Reshaping a nanobody against a Spo0A homolog

The target is a stage 0 sporulation protein A homolog from the Terrabacteria group: MASKQRILIVDDDENIAELISLYLTKECYETKIVYDGESALSELSVFKPNLILLDLMLPGIDGYQVCREIRKNNNVPIIMLSAKGETFDKVLGLELGADDYIIKPFETKEMVARVKAVLRRYHMPQSIGVDSSNAKCVNYPDLSINLDNYSVNYMGKNVEMPPKELELLYFLASAPNQVFTREQLLDNIWGYEYIGDTRTVDVHIKRIREKIKDHAHWNIETVWGIGYKFVTK

The starting binder is a nanobody, numbered sequentially along its chain: QVQLVESGGGLVQAEGSLRLSCLVSGDGLRNNPVGWYRQAPGKQREFVARINMIGLTYYADSVRGRFTISKDNSKKTLYLQMGSLQPEDTAVYYCRLKPLSSYWGQGTQVTVSS

The predicted pose of the binder on its target:
């Protein structure tokens, strides 16, 4: 099980910060939001981020000063956020040691891509602790399931799944070695309002198995007469 | 027996926000899917949102993007954060847990004025 990379979000605009956190959490990052520069500096030693998204216009010390202070003793990647894309601020920010620069308003897909690109350049072996319940991502050998971006990576390749197949797979893999009855799976994935029967679960398991074959370290096991479980070996 | 107590309703102007709470006794919140339903005057009770035992969330089309369901197992509380409220959101809101499908709480009234 791989731990998540941590991203510190520094922006006094709560709506922008929450939007960034939402999309980064969907990409299996752990996030923390602070709303001023002093808090950002304090969180370096507590949250120990792998990357900082740093707004330039902060109450108190501004983002340029925050970047300068960080760079005195720390090489953590910094991506600066700027309103309206002032060219002069971009040059200054990069000269102060920022690794990239994003202009508001930004496309969320571009923001995610830039975060990934910067982290790739600074990729380090994982040195940080495990997970949060806020992320909808599970990982096993040769299997990565991300419900936030609706992706499954199996044996190094992306596998397309309809939403209910993906949700069912994620549910089972999130609670390994636990047997769930067909009724429990139906209620958790389709809800109490669903008027179909439990054969819906069997059909979806069959479709998952057509895409995701048994693996040496895990598989979906039928518990005859009861239901299903995700087994780890 | 599991009990469900809704709170947080009230009068709010259109485009306003409101947060509903539902206290769930015992381990019901941890072990079951739980959800919010609403009933407007003269209409049938309808699904609003559900969160399952591992935290997956589901929303009715009419509220997707405006409402957020969440839960806190340690506080045994289910939440519904309602934003961008419109007059058609006016209803009595109920929380529900399937083993208690024959039991609906008294609900909490939400009234959205134009």
């Amino acid at each position: 099980m791989a731990s998540k990379q941590r991203i510190l979000i520094v922006d006094d605009d709560e709506n922008i910060a929450e939007l960034i956190s939402l999309y980064l959490t969907k990409e299996c990052y752990e996030t923390k939001i602070v709303y001023d520069g002093e808090s950002a500096l304090s969180e370096l030693s507590v949250f120990k981020p792998n990357l900082i998204l740093l707004d330039l216009m902060l109450p108190g010390i501004d983002g340029y000063q925050v970047c300068r202070e960080i760079r005195k003793n720390n090489n953590v990647p910094i991506i600066m956020l700027s309103a309206k894309g002032e060219t002069f601020d971009k040059v200054l920010g990069l000269e102060l040691g920022a690794d990239d620069y994003i202009i508001k308003p930004f496309e969320t897909k571009e923001m995610v891509a830039r975060v990934k690109a910067v982290l790739r350049r600074y990729h380090m072996p994982q040195s940080i602790g495990v997970d949060s319940s806020n992320a909808k991502c599970v990982n096993y050998p040769d299997l990565s399931i991300n419900l936030d971006n609706y992706s499954v990576n199996y044996m190094g390749k992306n596998v397309e799944m309809p939403p209910k197949e993906l949700e069912l797979l994620y549910f089972l893999a999130s609670a390994p070695n636990q047997v769930f009855t067909r009724e429990q799976l139906l209620d958790n994935i389709w809800g109490y309002e669903y008027i179909g029967d439990t054969r819906t679960v069997d059909v979806h398991i069959k479709r998952i198995r057509e895409k995701i074959k048994d693996h040496a370290h895990w598989n979906i096991e039928t518990v005859w007469g009861i239901g299903y479980k995700f087994v780890t070996k | 027996q599991v009990q469900l107590v809704e709170s947080g309703g009230g009068l709010v102007q259109a485009e306003g926000s409101l947060r509903l709470s539902c206290l769930v006794s015992g381990d019901g919140l941890r072990n079951n899917p739980v959800g919010w339903y609403r009933q407007a005057p003269g209409k049938q009770r309808e699904f609003v949102a559900r969160i399952n035992m591992i935290g997956l969330t589901y929303y009715a089309d009419s509220v997707r993007g405006r409402f957020t369901i969440s839960k806190d197992n340690s506080k045994k509380t289910l939440y519904l954060q309602m934003g961008s409220l419109q007059p058609e959101d006016t209803a009595v809101y109920y929380c529900r847990l399937k083993p208690l499908s024959s039991y609906w709480g008294q609900g909490t009234q939400v009234t959205v004025s134009s």

The site on the target combines a helical patch around Glu167, Tyr170 and Phe171 with the stretch from Asp187 to Glu193. The binder meets it with CDR2, one residue each from CDR1 and CDR3, and framework residues Tyr37 and Phe47. All structures and effects on binding here are computed, not measured. Each trial modifies the best design so far and is compared with it.

If we make P33F, do we lose affinity? Prediction: yes, it falls sharply. In CDR1, the binder's Pro33 rests against target Asp187, Asn188 and Tyr192, with a backbone hydrogen bond to Tyr192. Phenylalanine leaves no reliable bound pose, perhaps because its ring is too bulky here.

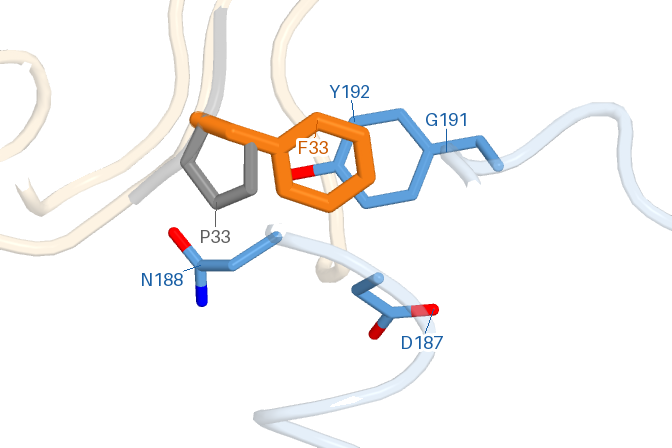
P33F on the earlier pose near target Asp187, Asn188 and Tyr192, with the old side chain gray, the new one orange and the target blue. These views use one predicted model apiece and draw its polar contacts as dashes; only those that persist from model to model count as bonds in the text.

Does P99G help engage the target? Prediction: no, it is inconsequential. The binder's Pro99, in CDR3, only grazes target Tyr192, and glycine makes no lasting contact. Binder Arg96 picks up Tyr192 while Leu56 loses target Lys136. We keep proline.

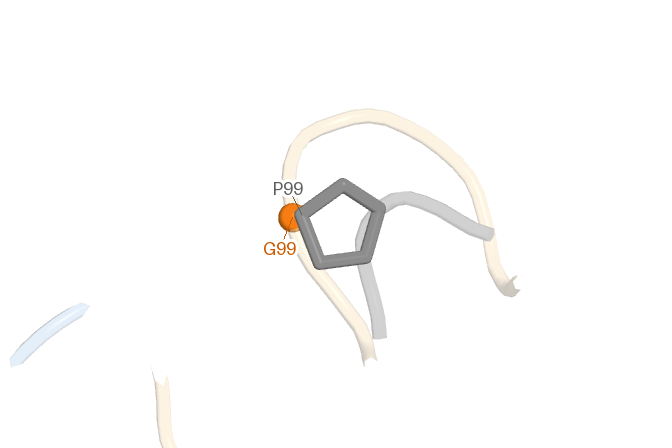
P99G, with the old binder laid onto the new pose.

Does P33I give a stronger binder, a weaker one or no change? Prediction: a weaker binder. Isoleucine keeps all of proline's contacts, though binder Met53 loses target Phe171. Proline's compact, rigid ring may position the neighboring loops better, so it stays.

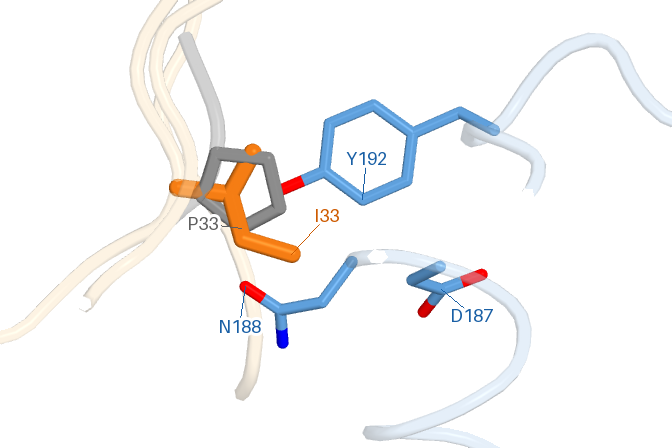
P33I beside target Asp187, Asn188 and Tyr192.

In which direction does I54V push binding? Prediction: upward. The binder's Ile54, in CDR2, lies against target Tyr170 and Phe171. Valine keeps both and adds Ser174 as the pose shifts, while binder Leu56 trades target Lys136 for Glu167. Being one carbon smaller may let it settle better against the helix. I54V is carried forward.

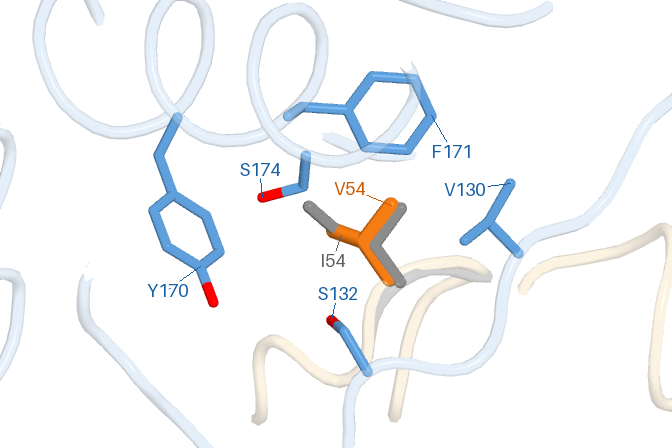
I54V near target Tyr170, Phe171 and Ser174, with the old binder laid onto the new pose.

Does N31K/N52F cost us affinity? Prediction: yes, a great deal. The binder's Asn31, in CDR1, has no stable contact, but Asn52, in CDR2, touches target Phe171 and Asn188 and hydrogen bonds to the Asn188 backbone. The variant has no dependable pose. Replacing that small amide with a bulky ring is a plausible cause, though the two substitutions cannot be separated.

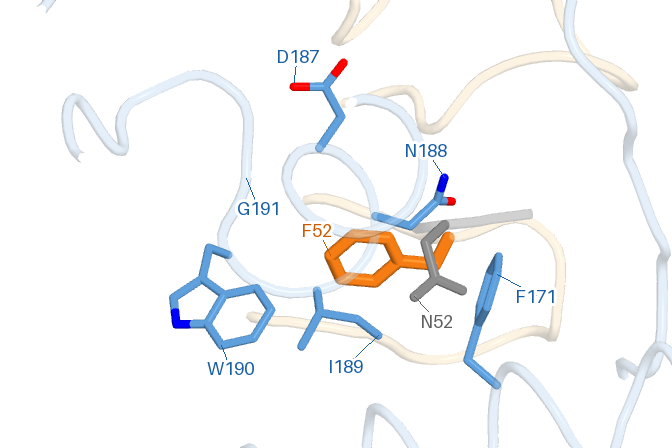
N52F on the earlier pose, near target Phe171 and Asn188.

Can L97I be regarded as beneficial? Prediction: no, it makes little difference. The pose moves, but leucine and isoleucine at this CDR3 position both just brush target Tyr192, so their branching probably matters little. We keep leucine.

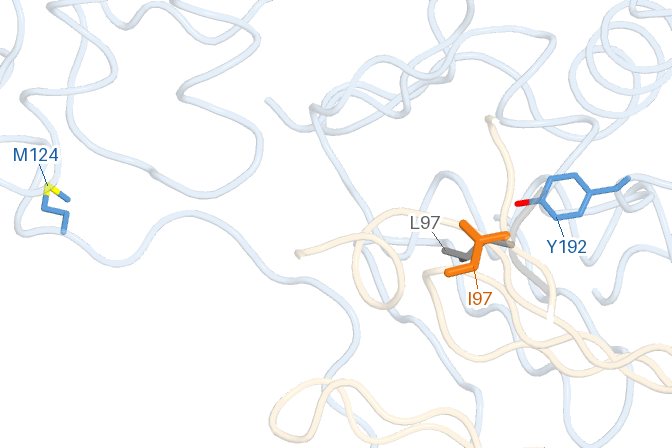
L97I with target Met124 and Tyr192.

Is the M53I/P99A binder stronger, weaker or unchanged? Prediction: essentially unchanged. In CDR2, isoleucine keeps Met53's hydrophobic contacts with target Phe171 and Phe180 and its backbone hydrogen bond to Asn188, but no longer packs against Asn188. Ala99 gives up proline's faint touch on target Tyr192, which binder Arg96 reaches in the shifted pose. The pair is set aside.

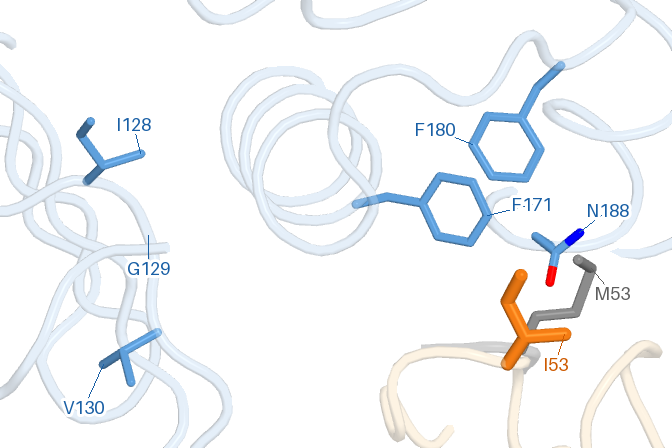
M53I near target Phe171, Phe180 and Asn188.

Which way does Y58N move binding? Prediction: steeply downward. The binder's Tyr58, in CDR2, leans on target Glu167 and hydrogen bonds to it. Asparagine is polar too, but probably too short, and only skims target Lys164 and Ile189. The pose shifts, and binder Tyr37 and Met53 lose their packing against target Glu193 and Asn188, respectively.

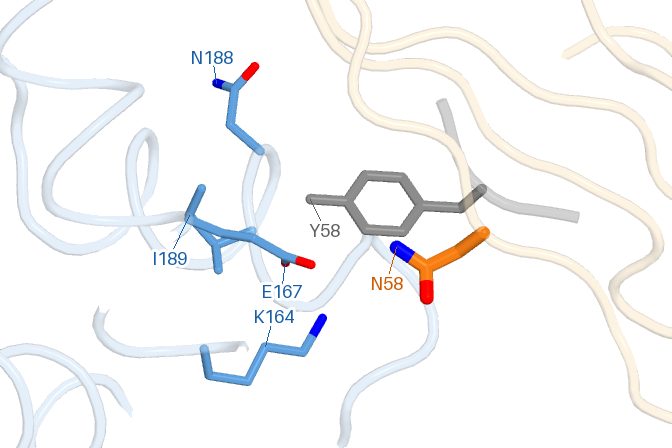
Y58N with target Lys164, Glu167 and Ile189.

If we make R30H, does affinity drop? Prediction: no, it is kept. Neither arginine nor histidine at this CDR1 position holds a contact with the target, which may be why the swap matters little despite a shift in pose. Arginine stays.

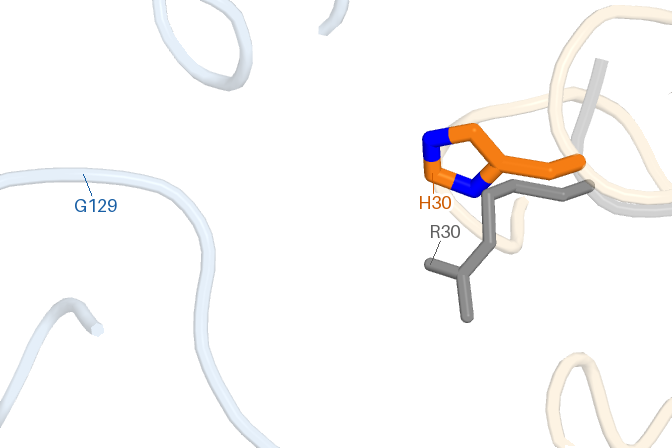
R30H near target Gly129.

Is Y58A good for engaging the target? Prediction: no, it is detrimental. Alanine loses tyrosine's hold on target Glu167, the pose moves, and binder Tyr37 loses both its hydrogen bond and its packing with target Glu193. Both replacements suggest that Tyr58 steadies the wider interface, although the contacts do not explain why asparagine costs more.

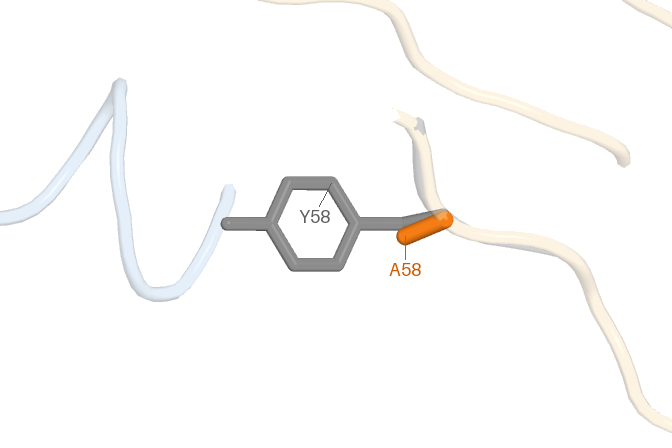
Y58A, with the old binder laid onto the new pose.

Does N31T make the binder stronger, weaker or neither? Prediction: neither. Threonine, like asparagine, finds no regular partner on the target. The pose shifts and binder Met53 stops packing against target Asn188, at no apparent cost. We keep asparagine.

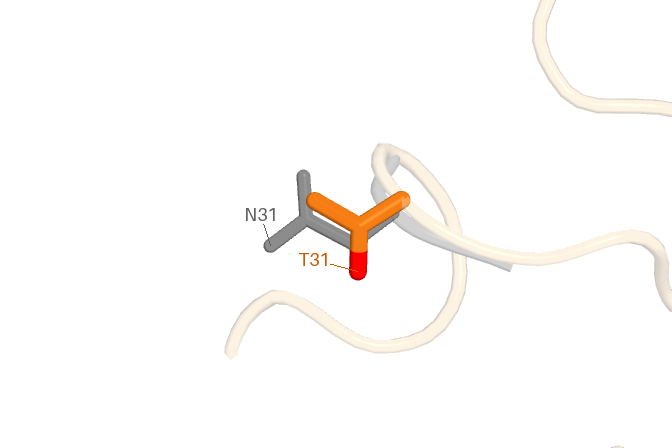
N31T, with the old binder laid onto the new pose.

In which direction does L56M push binding? Prediction: upward. The binder's Leu56, in CDR2, contacts target Leu147, Glu167 and Tyr170. Methionine keeps these and adds Phe171 and Ile189, although binder Val54 lets go of Tyr170 as the pose adjusts. The longer, flexible side chain seems to fill this largely hydrophobic patch better. L56M is carried forward.

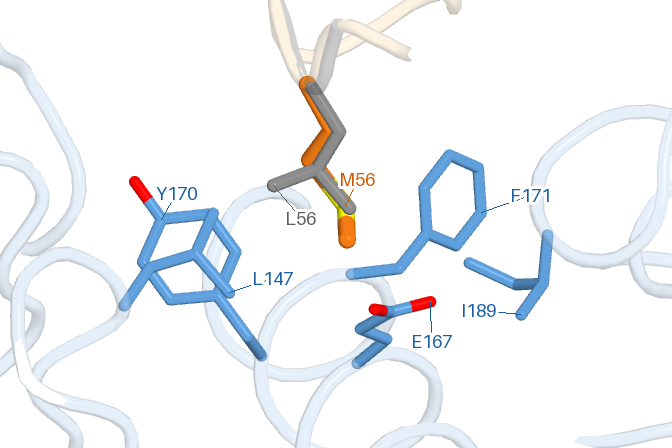
L56M among target Leu147, Glu167, Tyr170, Phe171 and Ile189.

Do we lose affinity with M53I/L100R? Prediction: no, we gain it. Binder Ile53 matches methionine's contacts with target Phe171, Phe180 and the hydrogen bond to Asn188, while neither leucine nor arginine at CDR3 position 100 has a steady contact. The difference appears elsewhere: binder Arg96 now lies against target Tyr192 and takes over the Glu193 salt bridge from binder Arg50. That rearrangement may explain the gain, but neither substitution is tested alone. Both are carried forward.

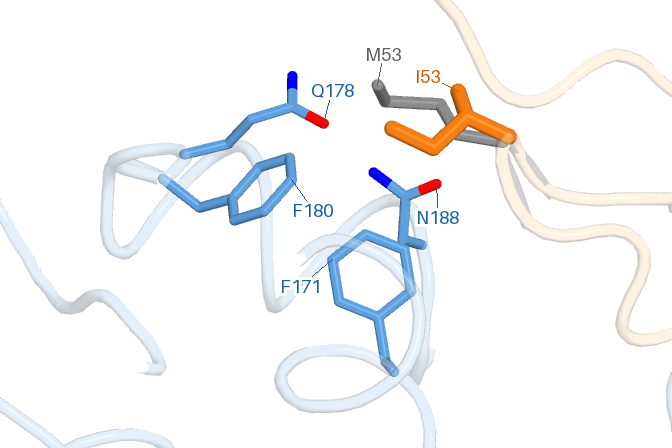
M53I near target Phe171, Phe180 and Asn188.

Can P33R/I53V be regarded as beneficial? Prediction: no, it is highly detrimental. The binder's Pro33, against target Asp187, Asn188 and Tyr192, becomes long and charged, while Ile53, against target Phe171 and Phe180, gets shorter. No trustworthy pose emerges. The earlier results at position 33 make arginine a suspect, but valine may contribute too.

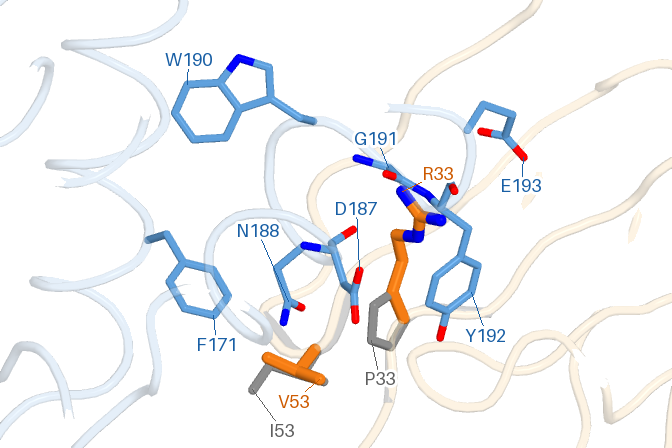
P33R/I53V on the earlier pose, near target Phe171, Asp187, Asn188 and Tyr192.

The best design overall carries M53I/I54V/L56M/L100R, has a confidently modelled interface and is predicted to bind far better than the start: QVQLVESGGGLVQAEGSLRLSCLVSGDGLRNNPVGWYRQAPGKQREFVARINIVGMTYYADSVRGRFTISKDNSKKTLYLQMGSLQPEDTAVYYCRLKPRSSYWGQGTQVTVSS

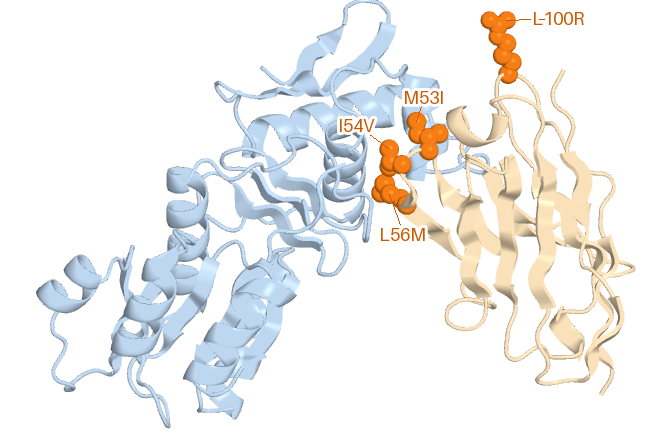
The final complex, with the target pale blue, the binder pale orange and the substituted side chains as orange spheres.

What does this target want? The predictions favor hydrophobic CDR2 side chains around its Phe171: isoleucine or methionine at binder position 53, a compact valine at 54 and a flexible methionine at 56. They favor keeping binder Pro33 against target Asp187, Asn188 and Tyr192, Asn52 bonded to the Asn188 backbone, and Tyr58 bonded to Glu167. In the final model, binder Tyr37, Phe47 and Arg96 surround target Glu193, Lys98 holds Tyr192 and Arg50 bonds to the Asn188 backbone, though none of these is varied.

The substitutions tried alone at binder positions 30, 31, 97 and 99 make little predicted difference, and Arg100 is supported only alongside Ile53. The predictions argue against larger side chains at 33, shorter ones at 58 and, less certainly, a bulky ring at 52.